A 71-residue minibinder against a Phlebotomus IF5A domain protein

Target, the translation elongation factor IF5A C-terminal domain-containing protein from Phlebotomus: MTTFARRARISSLKVTDFVVLNNRPCRIVERYPNGHNKLFVAATDIFTGECTEQTIDVRERFDVPHVFTVHYKLVNISSEGTVTVLHRDGAVRTGLKLPDNALGEQIRKAFTECQEEGGLDVTVTQSMGEEHITSFGLWENDA

Starting binder: MKKNKDYVQVFVIKDLKVTPLRFKRKEITRDYDKLMKLIEKGAKKKGIKDLKNLRILIFDPEDGDVYSLVQ

Predicted structure:
């Protein structure tokens, strides 16, 4: 179930906006004029971190994906890499997987080594039918 | 200090805020009333004054299970 928020001319999208490129949800990280009626656009895949660079006609239209992010307390990581997370509204989720990459290794190390009572937080991102942990941190949980 | 089997992690949720608590395993009891009083005392120490409508999540790293209690 994939839902796009809108279609937009590339000229109307700014750095930090989301855009669908090559059927992937991406965030624009750099754009500038690069010729007559052309924009240079660099964007990163919000899940994989892969960067794409293109020169695009200013009038070309692209889908803008819905992107949802949620912060959770990381409660547990199983030996199989399944994570348990807690939302500030009290909901518990148990179906997420630790990323099988460098981020996942960093999260496991940080969780194991955390000495603070508050533990570790993770960010879960959902877009275009995918849902993954995309970052972690040690921040106040006041919101 | 290591994360180990000597403590139980508790989260108290109120008004869209999560307040973490830790207790030594020896402090944890199967007596619901005593356990709730222990958790309420810890919540008060963390500044939670209104103890109504608490949602409580208990994670014991020794058994790997998560337990939920409702006020």

The site includes the target's strand residues Lys73, Val75, Asn76 and Leu86, the turn from Arg88 to Gly90, a loop bearing Glu116 and Glu117, and the tail from Trp139 to Asp142. The binder meets it mainly with three strands, one loop and a helix lysine. All structures and binding outcomes here are computed predictions, not measurements. Every swap is in the binder, and each mutant is built on and compared with the reference, the best design up to that point.

Mutant 1. With isoleucine 13 changed to methionine and phenylalanine 59 to leucine, the binder is predicted to bind less readily. In the reference, Ile13 on the first strand rests against target Leu86 and Gly90, and Phe59 on the third covers target Val75 and Asn76. The mutant has no reliable docking. A more flexible chain and a lost ring may both loosen the fit, but their effects cannot be separated.

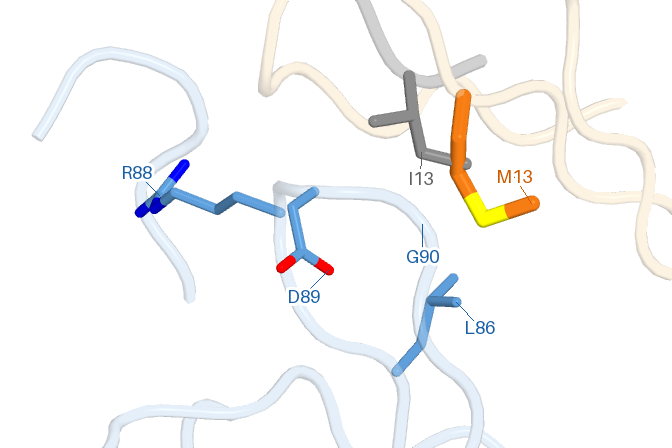
Isoleucine 13 to methionine near target Leu86, Arg88, Asp89 and Gly90, with the old side chain gray, the new one orange and target residues blue. Here and below, any dashes link polar atoms that lie close in one sampled model; a bond that most other predictions lack is treated as absent in the text.

Mutant 2. Predicted affinity after swapping lysine 3 to serine and arginine 22 to glutamate is lower. Lys3, in a loop, has no lasting target contact, whereas Arg22 on the second strand lies against target Glu117 and makes a backbone hydrogen bond to it. The mutant's placement is uncertain. A plausible cause is repulsion between the new glutamate and the target's acidic loop.

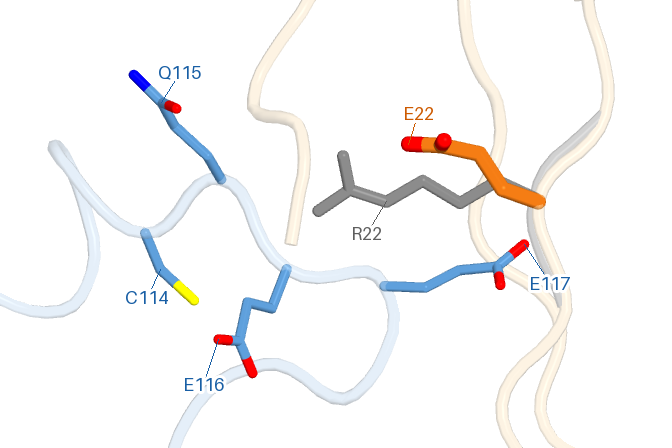
Arginine 22 to glutamate, overlaid on the reference pose beside target Cys114 to Glu117.

Mutant 3. Following isoleucine 13 to glutamine and arginine 55 to leucine, the modelled complex shows impaired binding. No dependable pose emerges. Glutamine puts a polar group where Ile13 meets target Leu86, and a leucine side chain cannot replace the hydrogen bond from third-strand Arg55 to the backbone of target Gly90. Either could account for the loss.

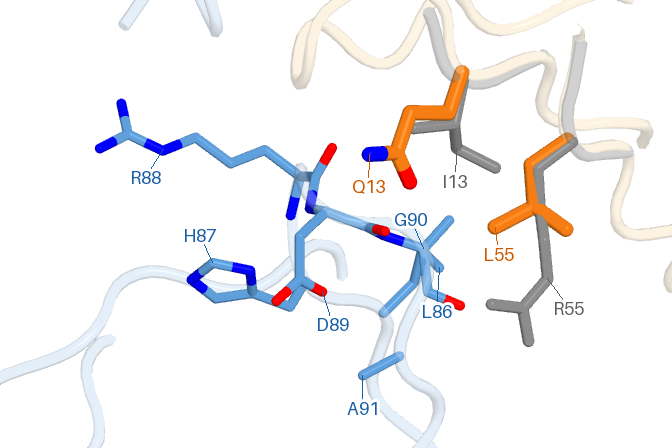
Isoleucine 13 to glutamine and arginine 55 to leucine, overlaid on the reference pose beside target Leu86 to Ala91.

Mutant 4. If asparagine 4 becomes serine and phenylalanine 11 becomes tyrosine, predicted binding goes up. Loop position 4 makes no stable contact in either form. On the first strand, Tyr11 keeps the phenylalanine's contacts with target Val75 and Leu86 and adds Lys73, which binder Val18 stops touching. A ring with a polar tip may suit a greasy patch edged by lysine, although neither swap is tested alone. This mutant becomes the reference.

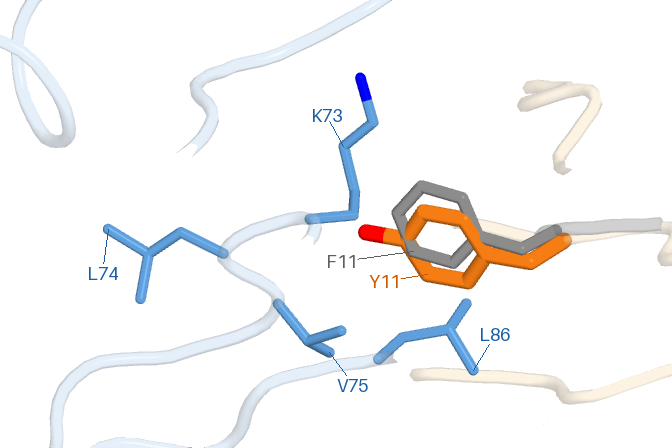
Phenylalanine 11 to tyrosine beside target Lys73, Leu74, Val75 and Leu86.

Mutant 5. For arginine 55 to lysine, the computed verdict is a gain. Like the arginine, Lys55 lies against target Gly90 and hydrogen bonds to its backbone. The improvement belongs to this single swap, but the unchanged contacts do not explain it. Lys55 is carried forward.

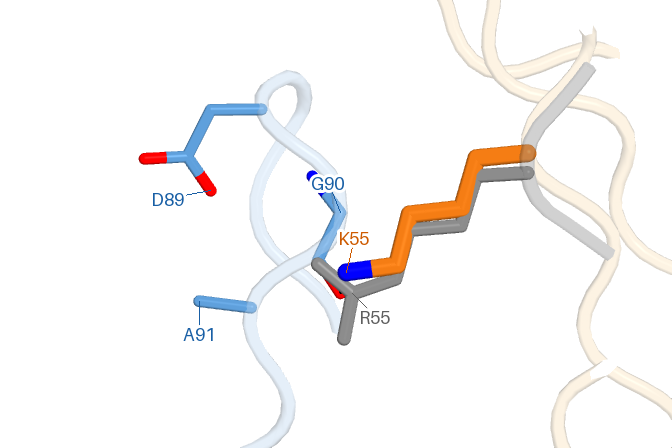
Arginine 55 to lysine beside target Asp89, Gly90 and Ala91.

Mutant 6. Swapping lysine 17 to isoleucine and arginine 22 to histidine gives a weaker predicted binder. Second-strand position 17 touches target Asn141 either way, but His22 gives up the arginine's hold on target Glu117. Elsewhere, binder Lys46 loses its salt bridge to Glu117, Pro20 leaves target Gly118, and Lys55 loses its hydrogen bond to target Gly90. New packing of binder Ile13 on target Leu86, and of binder Leu57 on Gly90, apparently fails to compensate.

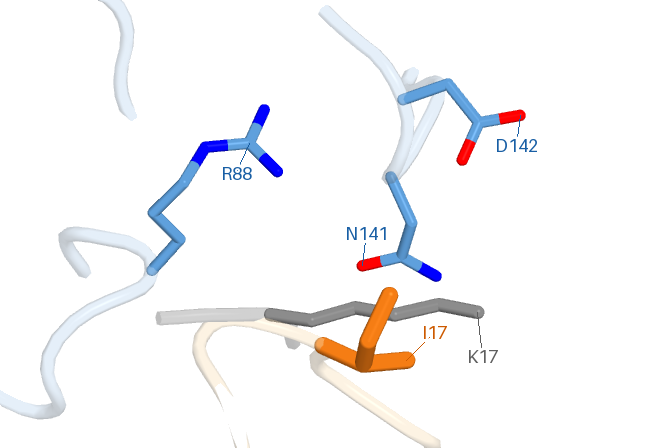
Lysine 17 to isoleucine near target Arg88, Asn141 and Asp142.

Mutant 7. With tyrosine 11 changed to glutamate and leucine 21 to histidine, the binder is predicted to bind far less readily. The model finds no convincing pose. Leu21, on the second strand, only grazes target Glu117, whereas Tyr11 spans target Lys73, Val75 and Leu86. Trading that ring for a charge against nonpolar side chains is the likelier cause.

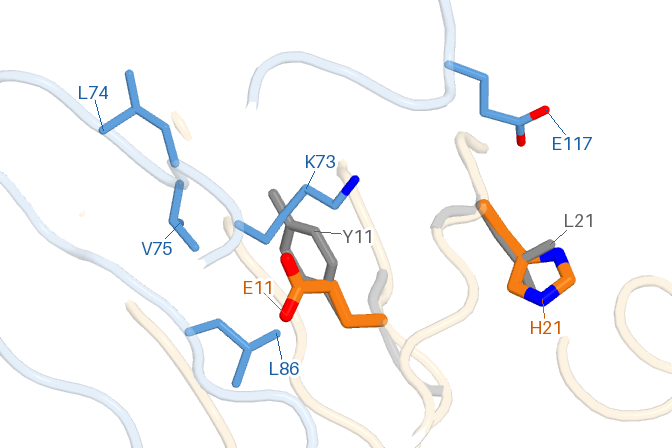
Tyrosine 11 to glutamate and leucine 21 to histidine, overlaid on the reference pose near target Lys73, Val75, Leu86 and Glu117.

Mutant 8. Computed affinity after tyrosine 11 to lysine and valine 18 to leucine is much lower. The binder docks differently. Lys11 hydrogen bonds to the backbone of target Val75 in place of the ring's broad packing, and second-strand residue 18 moves from target Leu86 and Arg88 to Lys73 and Val75. Position 11 may tolerate neither sign of charge, though the leucine could also contribute.

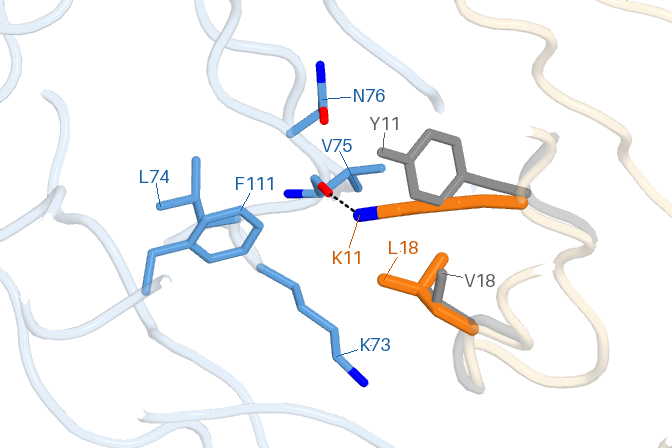
Valine 18 to leucine and tyrosine 11 to lysine, with the old binder overlaid on the new pose near target Lys73 to Asn76 and Phe111.

Mutant 9. Following glutamine 9 to arginine and valine 18 to isoleucine, the complex shows improved predicted binding. Gln9 on the first strand merely brushes target Glu117, but Arg9 forms a salt bridge with target Glu116 and a hydrogen bond to the Val75 backbone. Ile18 keeps target Leu86 and Arg88, adds Lys73 and Trp139, and makes a backbone hydrogen bond to Asn141. Better charge pairing and fuller packing seem to outweigh the contacts lost by binder Pro20 and Arg22 with target Gly118 and Glu117. Both swaps enter the reference.

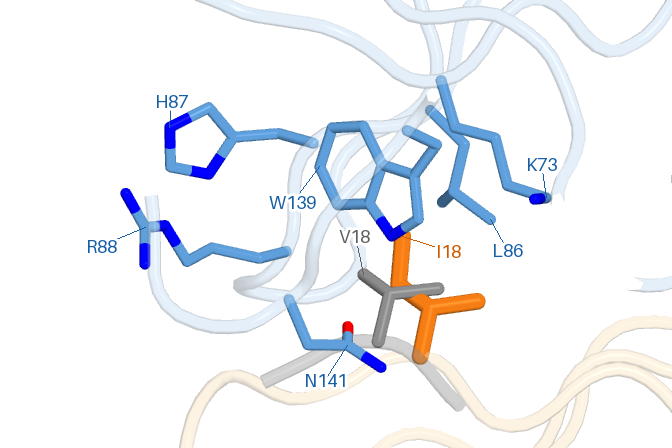
Valine 18 to isoleucine among target Lys73, Leu86, Arg88, Trp139 and Asn141.

Mutant 10. If tyrosine 11 becomes glutamate and lysine 46 becomes tyrosine, predicted binding drops sharply. The docking is again unresolved. The swaps remove Tyr11's packing, its hydrogen bond to target Glu116 in this reference, and the salt bridge from helix residue Lys46 to target Glu117. Glu11 now appears in two large losses with different partner swaps, which strengthens the case against it.

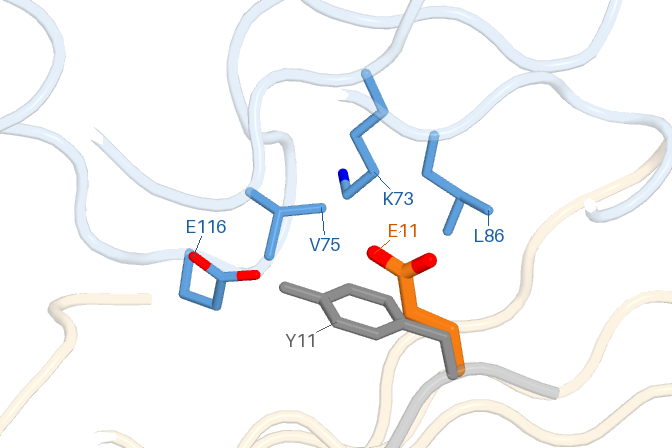
Tyrosine 11 to glutamate, overlaid on the reference pose near target Lys73, Val75, Leu86 and Glu116.

Mutant 11. For arginine 9 to isoleucine with isoleucine 18 to valine, the computed verdict is a loss. Ile9 keeps none of the arginine's contacts with target Val75 and Glu116. Val18 retains target Leu86, Trp139 and the backbone bond to Asn141 but no longer reaches Lys73 or Arg88. The result agrees with mutant 9 without showing which position matters more.

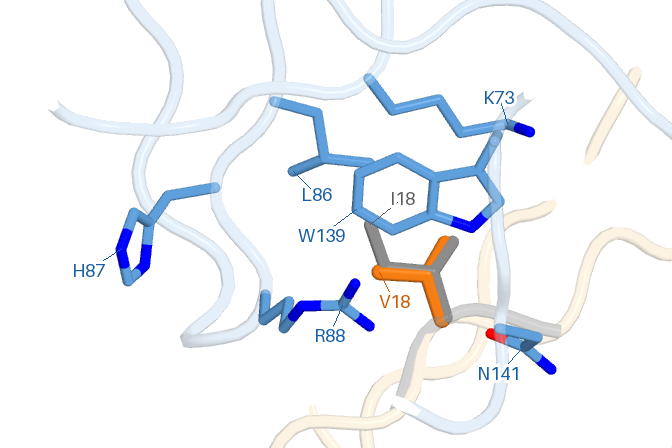
Isoleucine 18 to valine among target Lys73, Leu86, Arg88, Trp139 and Asn141.

Mutant 12. Swapping leucine 16 to aspartate gives a much weaker predicted binder. Leu16, in the loop between the first two strands, lies across target Arg88 and Asp89. Asp16 touches only Arg88, with no salt bridge, and binder Ile18 loses target Lys73. The swap stands alone, and repulsion from the target's Asp89 is a reasonable explanation.

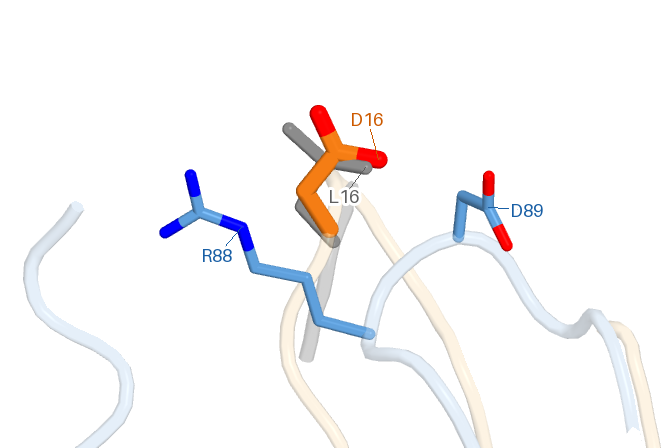
Leucine 16 to aspartate beside target Arg88 and Asp89.

Mutant 13. With isoleucine 13 and leucine 16 both changed to alanine, the binder is expected to bind far less readily. Ile13 packs against target Asp89 and Gly90 in the reference, whereas Ala13 only skims Arg88 and Gly90. Ala16 keeps Arg88 but loses Asp89. Shortening both side chains probably leaves the target's turn poorly covered, despite a new contact between binder Leu57 and target Val92.

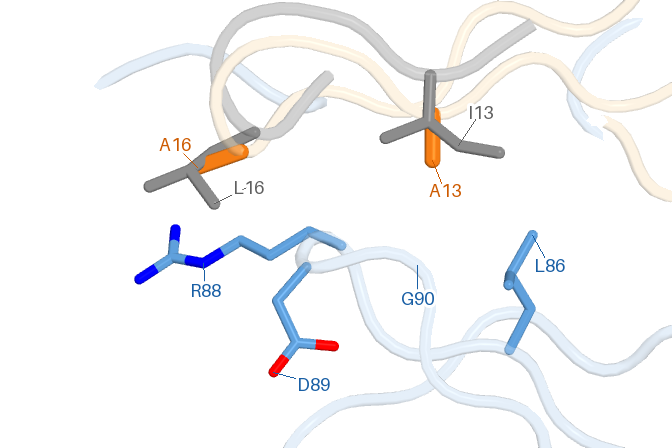
Isoleucine 13 and leucine 16 to alanine beside target Leu86, Arg88, Asp89 and Gly90.

Mutant 14. Predicted affinity after arginine 9 to asparagine and leucine 16 to glutamate is much lower. Asn9 loses the links to target Glu116 and Val75, and Glu16 touches target Arg88 but not Asp89. The resemblance to mutant 12 suggests that an acid is unwelcome at position 16, although the missing arginine may add to the loss.

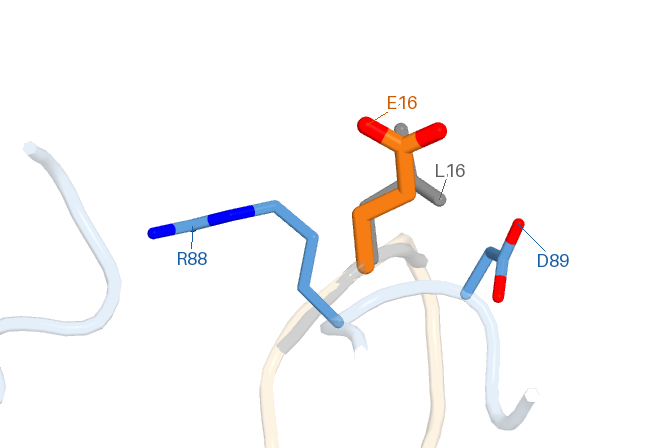
Leucine 16 to glutamate beside target Arg88 and Asp89.

Mutant 15. Following arginine 22 to leucine and leucine 57 to valine, the modelled complex shows improved binding. Arg22 has no persistent contact in this reference, while Leu22 packs against target Glu116. On the third strand, Val57 keeps target Leu86 and adds Val92, perhaps because a compact, branched side chain sits well between them. The credit cannot be divided, and both swaps are kept.

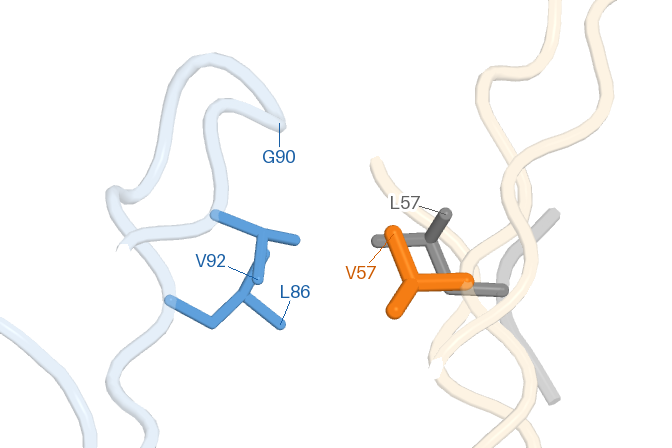
Leucine 57 to valine beside target Leu86, Gly90 and Val92.

Mutant 16. If isoleucine 18 becomes tyrosine, predicted binding falls steeply. Tyr18 loses target Trp139 but adds His87 and hydrogen bonds to the Leu86 and Arg88 backbones. Binder Arg9 and Tyr11 also gain hydrogen bonds to the backbone of target Glu116 to Gly118. These additions do not account for a loss, and the ring may simply be too bulky for a space that suits isoleucine.

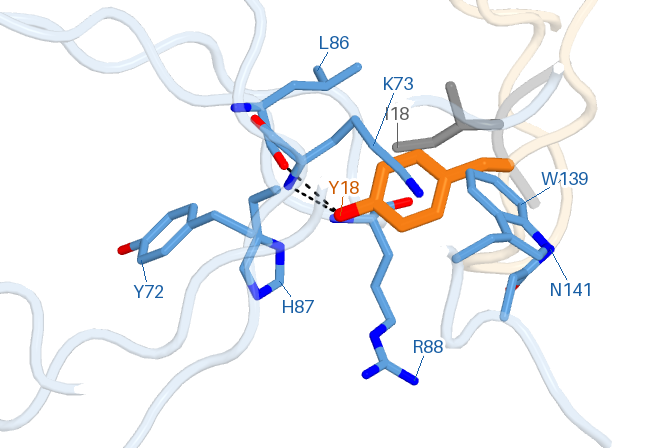
Isoleucine 18 to tyrosine among target Lys73, Leu86, His87, Arg88, Trp139 and Asn141.

Mutant 17. For leucine 16 to glycine with proline 20 to phenylalanine, the computed verdict is neutral. On the second strand, Phe20 covers target Glu116, Glu117, Gly118 and Trp139, where proline makes only glancing contact, and binder Arg9 gains target Gln115. However, Gly16 scarcely reaches target Arg88, binder Ile13 leaves target Asp89, and binder Lys17 and Ile18 lose their links to target Asn141. Gains and losses may cancel, and the reference is unchanged.

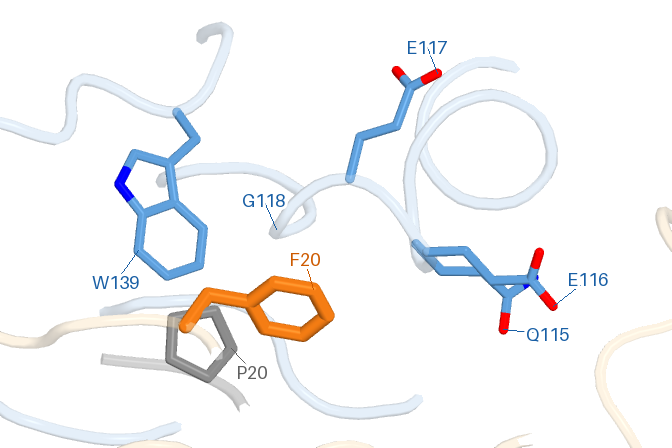
Proline 20 to phenylalanine beside target Gln115 to Gly118 and Trp139.

Mutant 18. Swapping isoleucine 13 to valine and leucine 16 to glycine leaves predicted binding about level with the reference. Val13 keeps target Leu86 and Gly90 but not Asp89, and Gly16 replaces the leucine's packing with a backbone hydrogen bond to target Arg88. Leucine is therefore not essential here, which suggests that the acids at 16 cost more than lost packing alone. Neither swap is kept.

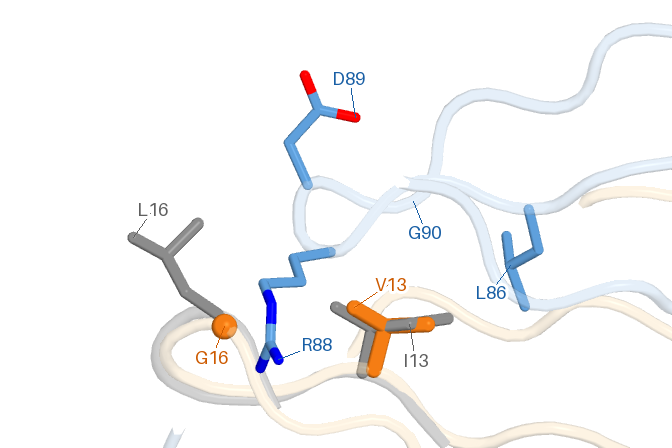
Isoleucine 13 to valine and leucine 16 to glycine beside target Leu86, Arg88, Asp89 and Gly90.

The best design overall is mutant 15, which has a confidently modelled interface and is predicted to bind far better than the start. It carries Ser4, Arg9, Tyr11, Ile18, Leu22, Lys55 and Val57.

Final binder: MKKSKDYVRVYVIKDLKITPLLFKRKEITRDYDKLMKLIEKGAKKKGIKDLKNLKIVIFDPEDGDVYSLVQ

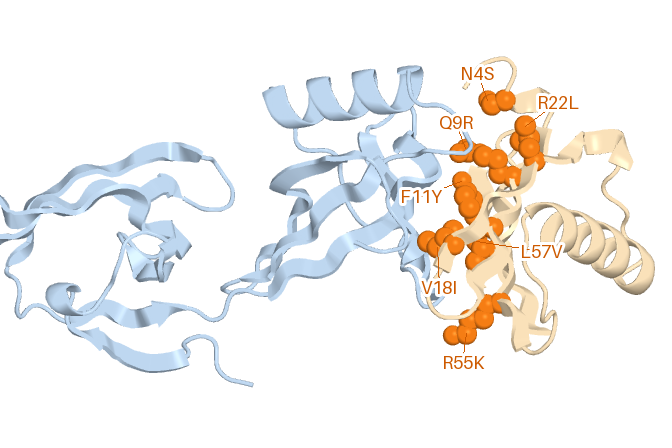
The final complex, with the target pale blue, the binder pale orange and side chains that differ from the start as orange spheres.

The predictions favor a largely nonpolar binder face over target Val75, Leu86 and Val92. It is formed by an aromatic ring at 11, best seen with tyrosine, isoleucine or valine at 13, isoleucine at 18, valine at 57 and phenylalanine at 59, with Val66 also touching target Val92. Binder Ile18 further ties target Lys73 and Arg88 to Trp139 and Asn141. At the target's turn, the models favor leucine or glycine at 16 and lysine at 55, whose hydrogen bond goes to the Asp89 backbone in the final complex. At the acidic loop, they favor Lys46 opposite target Glu117 and Leu22 against target Glu116. Arg9 accompanies a gain, but its salt bridge is not among the final contacts.

The clearest things to avoid are aspartate at 16 and tyrosine at 18, each a large predicted loss on its own. Paired swaps also argue against either charge at 11, glutamate at 16 or 22, and alanine at both 13 and 16. Across the series, the predictions favor a close fit and compatible charge over simply adding contacts.